The target is a GH36 C-terminal domain-containing protein from Lactiplantibacillus.

Target sequence: MIKYQQLKSTFIKAHFYRLPTTRHVVAWLLVTADKKQAICCYLNGLNSAVKTQHPLPLHYLDAELTYSDSSGNSYTGHQLNTMGIPLKPTNADFTSQLIYLRQS

Starting antibody Fv, numbered sequentially along each chain: VH: EVQLVESGGGLVQPGGSLRLSCAASGYSISNYNTNWVRQAPGKGLEWVGRIAIYPGQIQYSGKFKGRFTISADTSKNTAYLQMNSLRAEDTAVYYCARFEYINDEYEYVWGQGTLVTVSS VL: DIQMTQSPSSLSASVGDRVTITCRSSQSLLFGDSNNFLEWYQQKPGKAPKLLIYKASTLESGVPSRFSGSGSGTDFTLTISSLQPEDFATYYCFQMWSKKATFGQGTKVEIK

This is the structural model for those sequences.
């Protein structure tokens, strides 16, 4: 869960997007106005545990920028918007993944 | 249950080559980054490089001038470090490691390390 | 590339002393307003490193509360509030936010 304090100054004018997903999954994306930072949240519901790598298209990033996540992986905005970001496997319901992206 | 085991270290002459293996168990290397880190005797930790199978990226520290190559074989759940044109200063314990942020928490695994000695 | 500079390189202290170790990064490790992606590791001779602190100030599970981390942006501190005999070790700051991860050079803590 993203704490209000983490969002207050940097993301105060950020755009919020509900991402298209399959059943029993909810995902959203916060993108700063300049599109240089983003936070993706992915929530598993009941009977929807992620067993394999399932990329989640983000759609709303700047296709011309390159982004890094907090583990040092690098992506173009085009890749993230169309092919998606990989999700870590989980074998439990009601889990979340929080992915931080910044222009690299 | 989650484990990384390095192998392939040993004694090698300067100018020689050696391939290290990093066998993962308890998880698939396709889903996580695999890093190589080395430590010369009595010295600090030094990051060597990382492979991310998706999106298909390999990154290296610039200190090795293209002498080292990282690869992986997902069917064997194993990452590799190919070291060429070895020098005495490459003598070190070589670790493989996984570092990940998952659900706003840090998850990590280190192997036990394998010793590479470059000596005439 | 992000350079990580630790100070001091080594120190000696007595059991019960307060010990501070600093780490400076050449670029900010801050995401948003409050998330600093910096880790502190402890390493004892012959062992793989053990995580103490992640996100600059979050104590890893099972790590004694005498360890704490602070700082933001480019300047970070690891503090041991009351040094214990088992704290003899080398300490490293680490970042993996950039494409090329880096360790600080290490701080060796010797107990008198």
């Amino acid at each position: 869960m993203i704490k209000y304090q983490q969002l207050k100054s940097t993301f105060i004018k950020a755009h919020f997007y509900r991402l298209p997903t399959t059943r029993h999954v909810v995902a959203w994306l916060l993108v700063t106005a300049d599109k240089k930072q983003a936070i993706c949240c992915y929530l598993n519901g009941l009977n929807s545990a992620v067993k394999t790598q399932h990329p989640l298209p983000l759609h709303y990033l700047d296709a011309e920028l390159t982004y890094s996540d907090s583990s040092g992986n690098s992506y173009t905005g085009h890749q993230l918007n169309t092919m998606g970001i990989p999700l870590k496997p989980t074998n439990a319901d009601f889990t979340s993944q929080l992915i931080y992206l910044r222009q690299s | 249950e989650v484990q990384l085991v390095e192998s392939g270290g040993g004694l090698v002459q300067p100018g020689g080559s050696l391939r290290l293996s990093c066998a993962a168990s308890g998880y698939s290397i396709s889903n996580y980054n695999t890093n190589w880190v080395r430590q010369a005797p009595g010295k600090g930790l030094e990051w060597v490089g990382r492979i991310a199978i998706y999106p298909g990226q390999i990154q290296y520290s610039g200190k090795f001038k293209g002498r080292f190559t990282i690869s992986a074989d997902t069917s064997k759940n194993t990452a590799y470090l190919q070291m060429n044109s070895l020098r005495a200063e490459d003598t070190a314990v070589y670790y493989c490691a996984r570092f990940e942020y998952i659900n706003d928490e840090y998850e990590y695994v280190w192997g036990q390390g394998t010793l590479v000695t470059v000596s005439s | 590339d992000i350079q990580m500079t630790q100070s001091p390189s080594s120190l000696s202290a007595s059991v019960g002393d307060r010990v501070t170790i600093t780490c400076r990064s050449s670029q900010s490790l801050l995401f948003g307003d409050s998330n600093n992606f910096l880790e502190w590791y402890q390493q004892k001779p012959g062992k793989a490193p053990k995580l103490l602190i992640y996100k600059a100030s979050t104590l890893e599970s099972g790590v004694p509360s005498r360890f704490s981390g602070s700082g933001s942006g480019t300047d970070f501190t690891l503090t041991i509030s009351s040094l214990q005999p088992e704290d003899f070790a080398t300490y490293y700051c680490f970042q993996m936010w950039s494409k090329k991860a880096t360790f600080g050079q290490g701080t060796k803590v010797e107990i008198k």

Every structure and binding effect described here is a computer prediction, and none has been measured.

## Round 1: heavy-chain Asn33

With tyrosine in place of heavy-chain Asn33, in CDR-H1, the design comes out behind in the prediction. The asparagine hydrogen-bonds to target Asn73, on a strand. The variant cannot be placed reliably, so its contacts are unknown. A bulky ring plausibly has trouble replacing a short amide at such close range. The starting design remains the parent, the design on which the next swap is made.

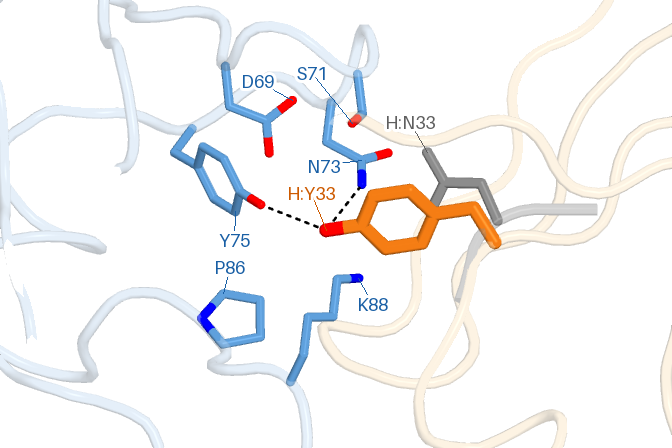
Tyrosine in place of heavy-chain Asn33 near target Ser71, Asn73 and Tyr75, with the old side chain gray, the new one orange and target residues blue. Only one of the repeated predictions is pictured each time, with dashes for its possible hydrogen bonds; the text goes by what most predictions agree on, which may be fewer bonds.

## Round 2: heavy-chain Asn103

Aspartate in place of heavy-chain Asn103, in CDR-H3, leaves the modelled interface about level. Asparagine rests against target Ser96 and hydrogen-bonds to its backbone. Aspartate bonds to Ser96 and the backbone of Leu98, and lies against Gln97. The two side chains are nearly the same size, and each seems able to find partners along this target strand. The parent is unchanged.

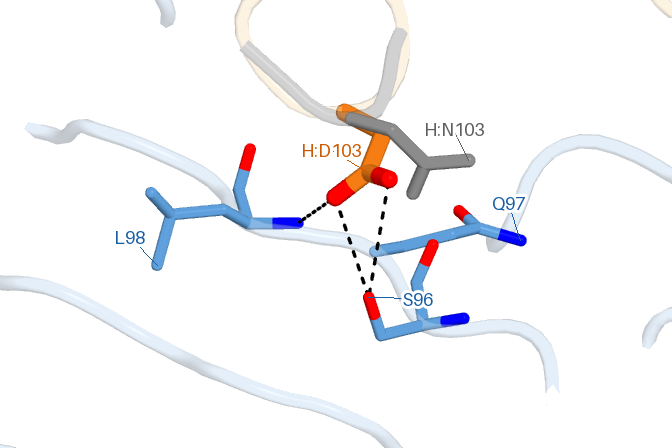
Aspartate in place of heavy-chain Asn103, beside target Ser96, Gln97 and Leu98.

## Round 3: heavy-chain Asn33 and Tyr101, light-chain Trp97

This round puts leucine in place of heavy-chain Asn33, threonine in place of heavy-chain Tyr101 and aspartate in place of light-chain Trp97. The modelled interface deteriorates sharply.

In the parent, Asn33 bonds to target Asn73, Tyr101 lies against target Ser70 with a backbone bond to Ser71, and Trp97 covers target Asp69, Ser70, Tyr100 and Arg102. The variant has no trustworthy placement. Leucine's side chain cannot hydrogen-bond, threonine offers less surface than a ring, and aspartate could bring negative charge near target Asp69. Any of these might contribute, and all are discarded.

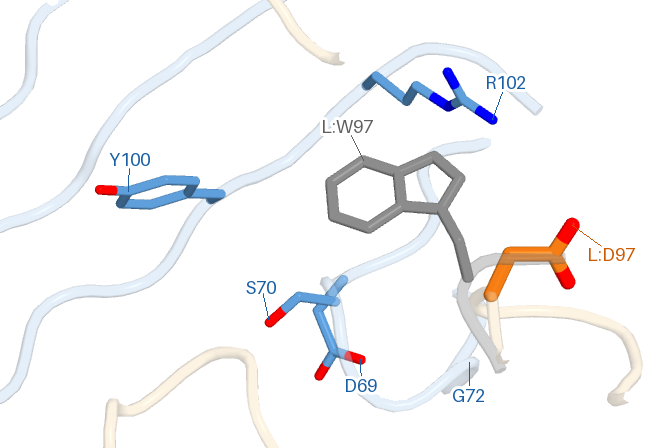
Aspartate in place of light-chain Trp97, with the variant laid onto the parent's pose near target Asp69, Ser70, Tyr100 and Arg102.

## Round 4: heavy-chain Ala52 and light-chain Trp97

With serine in place of both heavy-chain Ala52 and light-chain Trp97, the design comes out ahead in the prediction. Ala52, in CDR-H2, only grazes target Asn73, whereas serine adds a hydroxyl that hydrogen-bonds to it. In CDR-L3, Ser97 keeps only the contact with target Ser70 from tryptophan's broad footprint. Light-chain Phe31 also loses touch with target Gln37.

Small polar side chains may suit this serine- and asparagine-rich surface, and the large ring is evidently dispensable in this combination. The gain cannot be assigned to either swap alone. Both enter the new parent.

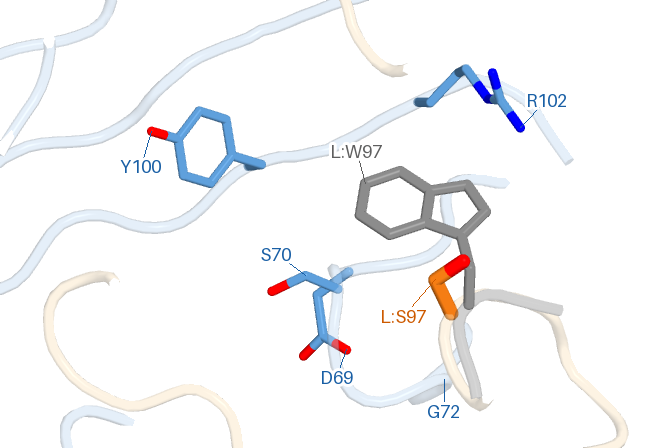
Serine in place of light-chain Trp97, near target Asp69, Ser70, Tyr100 and Arg102.

## Round 5: heavy-chain Asn103

The modelled interface deteriorates with tyrosine in place of heavy-chain Asn103. The parent's asparagine bonds to the backbone of target Ser96 and sits against Gln97, while the variant's position is too uncertain to read. Since aspartate is tolerated here, size is a reasonable suspect: a ring may not fit where a short side chain reaches the strand. Asparagine stays.

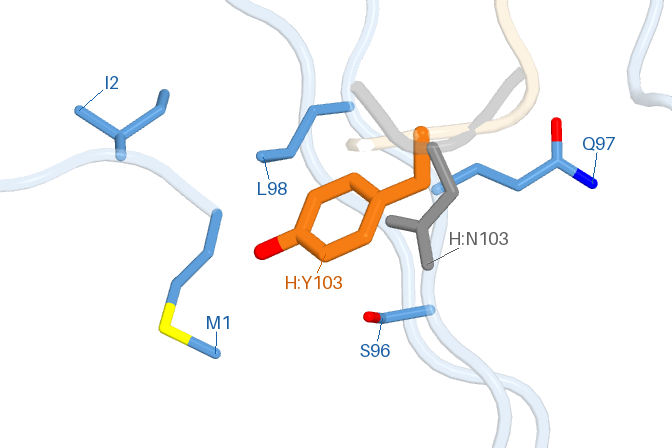
Tyrosine in place of heavy-chain Asn103, with the variant laid onto the parent's pose near target Ser96, Gln97 and Leu98.

## Round 6: heavy-chain Asn103 and light-chain Ser97

Aspartate in place of heavy-chain Asn103, together with alanine in place of light-chain Ser97, comes out behind in the prediction. Asp103 trades the bond to target Ser96 for a salt bridge with target Lys3 and still touches Gln97. Ala97 touches target Ser70 just as serine does, and heavy-chain Asn33 gains a bond to the backbone of target Ser71.

These contacts do not explain the decline. Aspartate alone is neutral in round 2, which casts suspicion on the missing serine hydroxyl, but that comparison uses a different parent. Neither swap is kept.

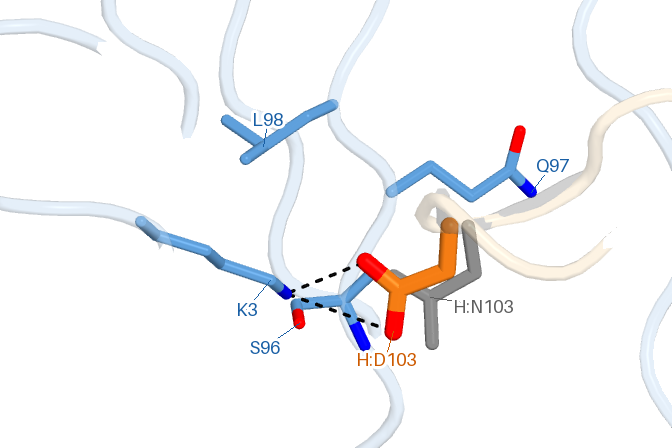
Aspartate in place of heavy-chain Asn103, with target Lys3, Ser96, Gln97 and Leu98.

## Round 7: heavy-chain Tyr54

Phenylalanine in place of heavy-chain Tyr54, in CDR-H2, makes little difference to the prediction. Either ring lies against target Pro55 and Pro86, both in loops. Prolines offer good nonpolar surfaces for an aromatic ring, and the tyrosine hydroxyl appears to add little in this pose. The parent keeps tyrosine.

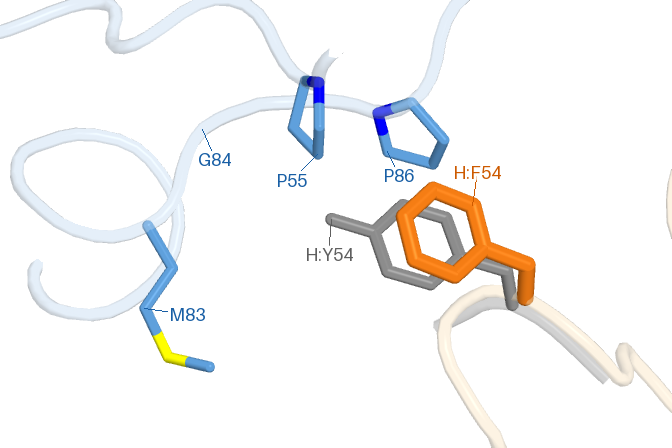
Phenylalanine in place of heavy-chain Tyr54, near target Pro55, Met83, Gly84 and Pro86.

## Round 8: light-chain Phe31 and Gly32

With asparagine in place of light-chain Phe31 and aspartate in place of light-chain Gly32, the design comes out far behind in the prediction. In the parent's CDR-L1, Phe31 lies across target Tyr100, Leu101 and Arg102, and the backbone of Gly32 bonds to target Gln37.

No dependable pose emerges for the variant. Losing the ring removes nonpolar surface, while replacing glycine restricts the backbone and adds a charge. Either could disrupt the loop's fit, and the pair is dropped.

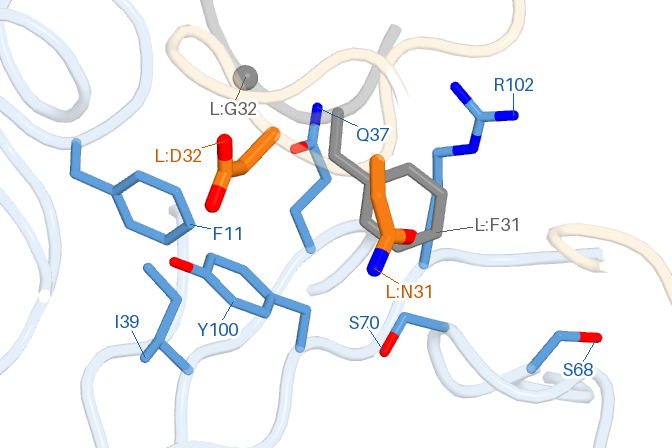
Asparagine and aspartate in place of light-chain Phe31 and Gly32, with the variant laid onto the parent's pose near target Gln37, Tyr100 and Arg102.

## Round 9: light-chain Ser98

The modelled interface improves with arginine in place of light-chain Ser98, in CDR-L3. Serine only brushes target Gly72. Arginine reaches target Arg102 and lies against it, and light-chain Phe31 regains contact with target Gln37.

Bringing positive charges together usually carries a cost, but arginines can stack their flat ends, and the added contact may outweigh the repulsion in this pose. The variant becomes the parent.

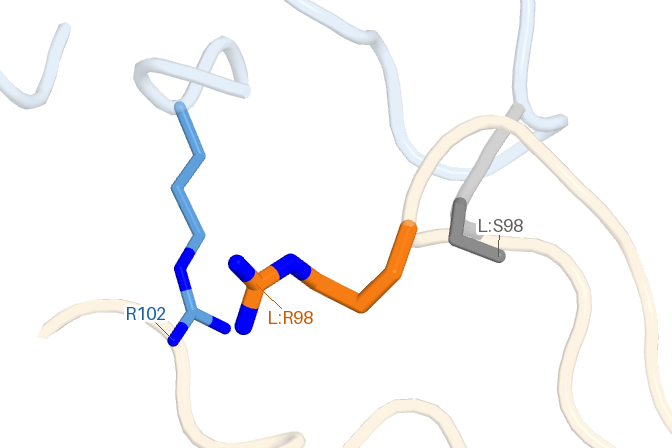
Arginine in place of light-chain Ser98, beside target Arg102.

## Round 10: heavy-chain Tyr54

On this parent, phenylalanine in place of heavy-chain Tyr54 comes out roughly even in the prediction. Both rings rest on target Pro86, and elsewhere light-chain Asn35 picks up a hydrogen bond to target Gln6. As in round 7, the ring seems to do the work at position 54. The swap is not carried forward.

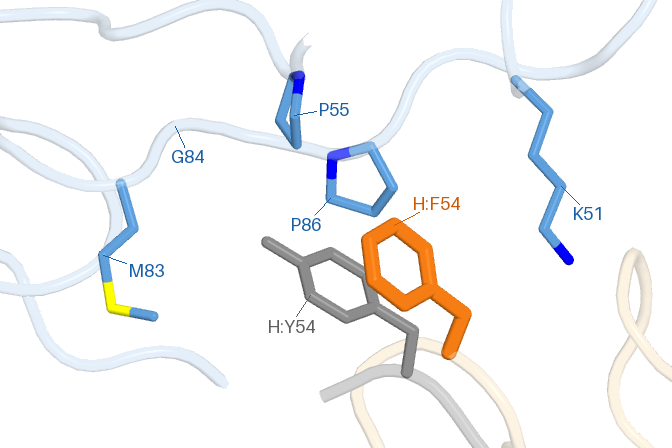
Phenylalanine in place of heavy-chain Tyr54, with target Pro55, Met83, Gly84 and Pro86.

## Round 11: light-chain Ser34

Glycine in place of light-chain Ser34, in CDR-L1, comes out ahead in the prediction. Serine has no lasting contact with the target, and glycine only skims target Lys3 and Gln6.

The larger changes are nearby. The backbone of light-chain Gly32 gains bonds to target Thr10 and Tyr100, and light-chain Asp33 settles against that tyrosine. In exchange, heavy-chain Asp104 stops resting on target Tyr100, light-chain Leu30 loses its backbone bond to target Arg102, and light-chain Phe31 leaves target Phe11. Glycine's backbone freedom probably lets the loop reseat itself. The new parent carries Gly34.

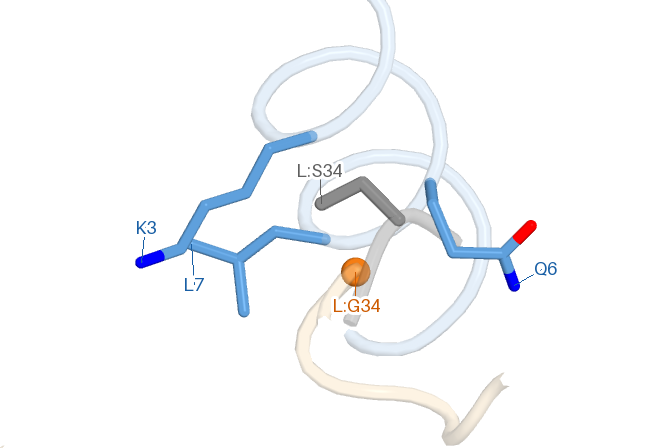
Glycine in place of light-chain Ser34, near target Lys3, Gln6 and Leu7.

## Round 12: heavy-chain Tyr101

The modelled interface holds steady with phenylalanine in place of heavy-chain Tyr101, in CDR-H3. Contact with target Ser70 and the backbone bond to Ser71 both persist, and heavy-chain Tyr54 gains contact with target Met83. Neither interaction at position 101 appears to need the hydroxyl. Tyrosine remains in the parent.

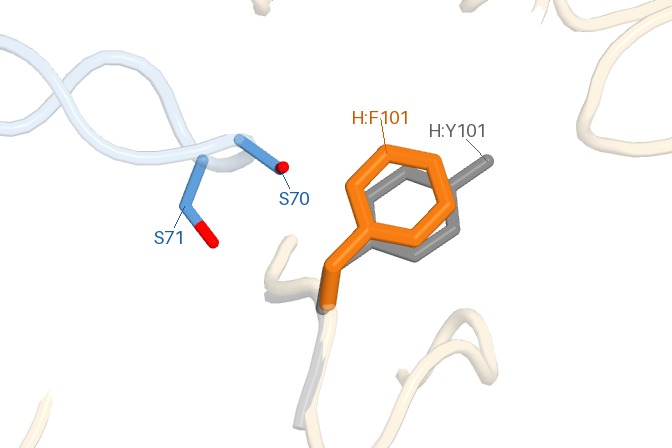
Phenylalanine in place of heavy-chain Tyr101, beside target Ser70 and Ser71.

## Round 13: heavy-chain Tyr32, light-chain Phe37 and Arg98

Here the swaps are proline in place of heavy-chain Tyr32, proline in place of light-chain Phe37 and serine in place of light-chain Arg98. The modelled interface improves.

Tyr32 rests against target Lys88 and Phe37 against target Ser70, but neither proline keeps a steady contact. Arg98 by now only grazes target Arg102, so there may be little to lose in returning to serine, which lightly touches target Gly72 and Arg102. Heavy-chain Asn33 gains a bond to the backbone of target Ser71, while heavy-chain Asn31 loses its backbone bond to target Lys88.

The contacts alone do not account for the gain. Prolines may favor useful loop shapes, and serine removes a like charge, but no swap is isolated. All three pass into the parent.

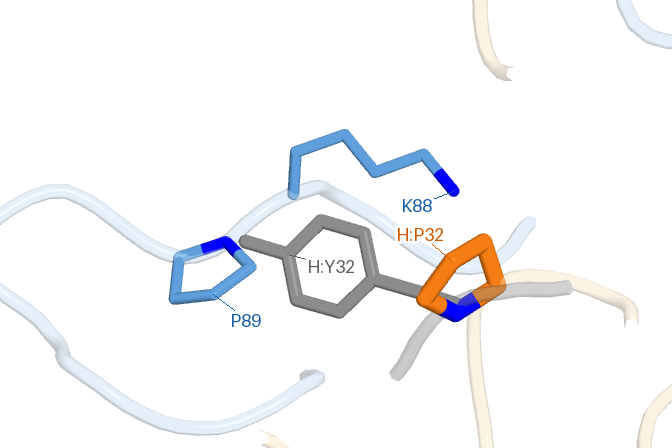
Proline in place of heavy-chain Tyr32, near target Lys88 and Pro89.

## Round 14: light-chain Asn35

With tyrosine in place of light-chain Asn35, in CDR-L1, the modelled interface deteriorates badly. Asparagine makes no consistent target contact, whereas tyrosine reaches target Lys3, and light-chain Phe31 now touches target Asp69 and Ser70.

Meanwhile, light-chain Ser97 loses its bond to the backbone of target Ser70 and its own backbone's bond to target Arg102. Heavy-chain Asn33 loses its bond to target Ser71. Accommodating the ring apparently shifts the binder, gaining contact at the edge at the expense of central hydrogen bonds. The parent stands.

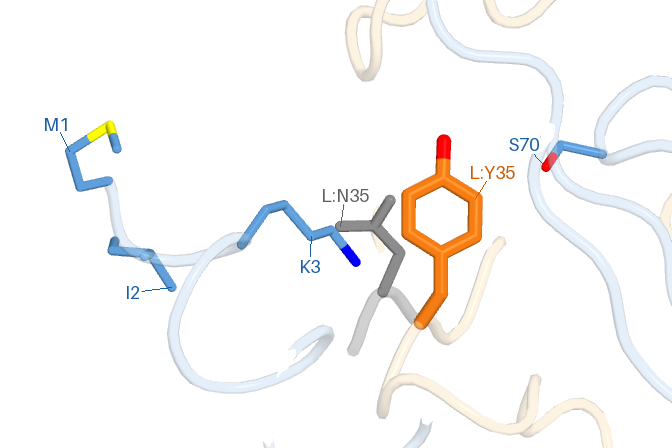
Tyrosine in place of light-chain Asn35, with target Met1, Ile2, Lys3 and Ser70.

## Round 15: heavy-chain Tyr54 and Asp104

Phenylalanine in place of heavy-chain Tyr54, paired with glutamine in place of heavy-chain Asp104, comes out far behind in the prediction. In this parent, Tyr54 nestles against target Tyr75, Met83 and Pro86 and bonds to the backbone of Gly84. Phe54 merely grazes target Asn73. Asp104, in CDR-H3, has no steady contact, while Gln104 lies against target Tyr100 and bonds to it.

The light chain shifts too. Its Ser28 and Leu30 gain backbone bonds to target Arg102, and its Phe31 reaches target Asp69. However, its Gly32 loses the bond to target Tyr100, and its Ser97 loses those to target Ser70 and Arg102.

Phenylalanine alone is neutral on earlier parents, so glutamine may be displacing the binder, or the tyrosine hydroxyl may matter more now that it has a partner. Neither swap is kept.

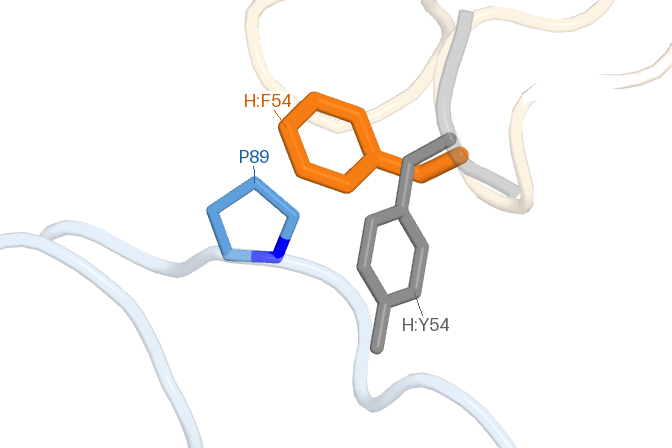
Phenylalanine in place of heavy-chain Tyr54, with the parent laid onto the variant's pose and target Pro89 shown.

## The final design and what the target favors

The best design overall is the parent from round 13, which comes out far ahead of the start and has a confidently predicted interface. It differs from the start at heavy-chain Pro32 and Ser52 and light-chain Gly34, Pro37 and Ser97.

Final sequence: VH: EVQLVESGGGLVQPGGSLRLSCAASGYSISNPNTNWVRQAPGKGLEWVGRISIYPGQIQYSGKFKGRFTISADTSKNTAYLQMNSLRAEDTAVYYCARFEYINDEYEYVWGQGTLVTVSS VL: DIQMTQSPSSLSASVGDRVTITCRSSQSLLFGDGNNPLEWYQQKPGKAPKLLIYKASTLESGVPSRFSGSGSGTDFTLTISSLQPEDFATYYCFQMSSKKATFGQGTKVEIK

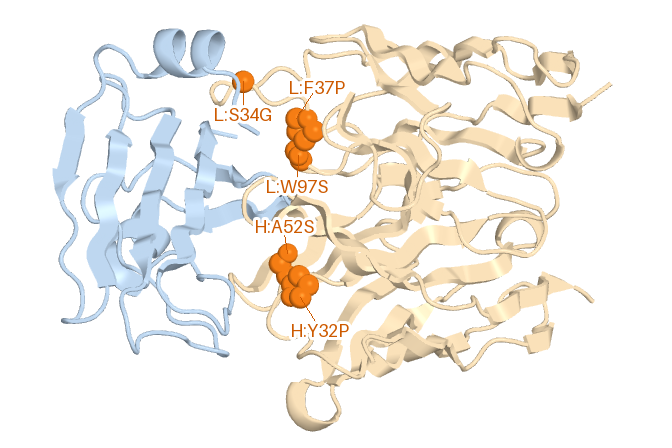
The final complex, with the target pale blue, the binder pale orange and side chains that differ from the start as orange spheres.

The predictions favor a network of hydrogen bonds along target Ser70 to Ser74. Short polar side chains suit it at heavy-chain Asn33 and Ser52 and light-chain Ser97, supported by heavy-chain Arg50 and Gln57. Heavy-chain position 103 takes a short polar residue against target Ser96 to Leu98, and heavy-chain Glu100 supplies the opposite charge to target Lys88.

Aromatic rings are favored where they have a surface to lie on: heavy-chain Tyr54 by target Tyr75, Met83 and Pro86, tyrosine or phenylalanine at heavy-chain 101 by target Ser70, and light-chain Phe31 across target Tyr100 and Arg102. Glycines at light-chain 32 and 34 appear to help that loop's backbone reach target Thr10 and Tyr100.

The predictions argue against tyrosine at heavy-chain 33 or 103 or light-chain 35, against replacing light-chain Phe31 and Gly32 together with polar residues, and against new contacts that come at the cost of the central hydrogen bonds.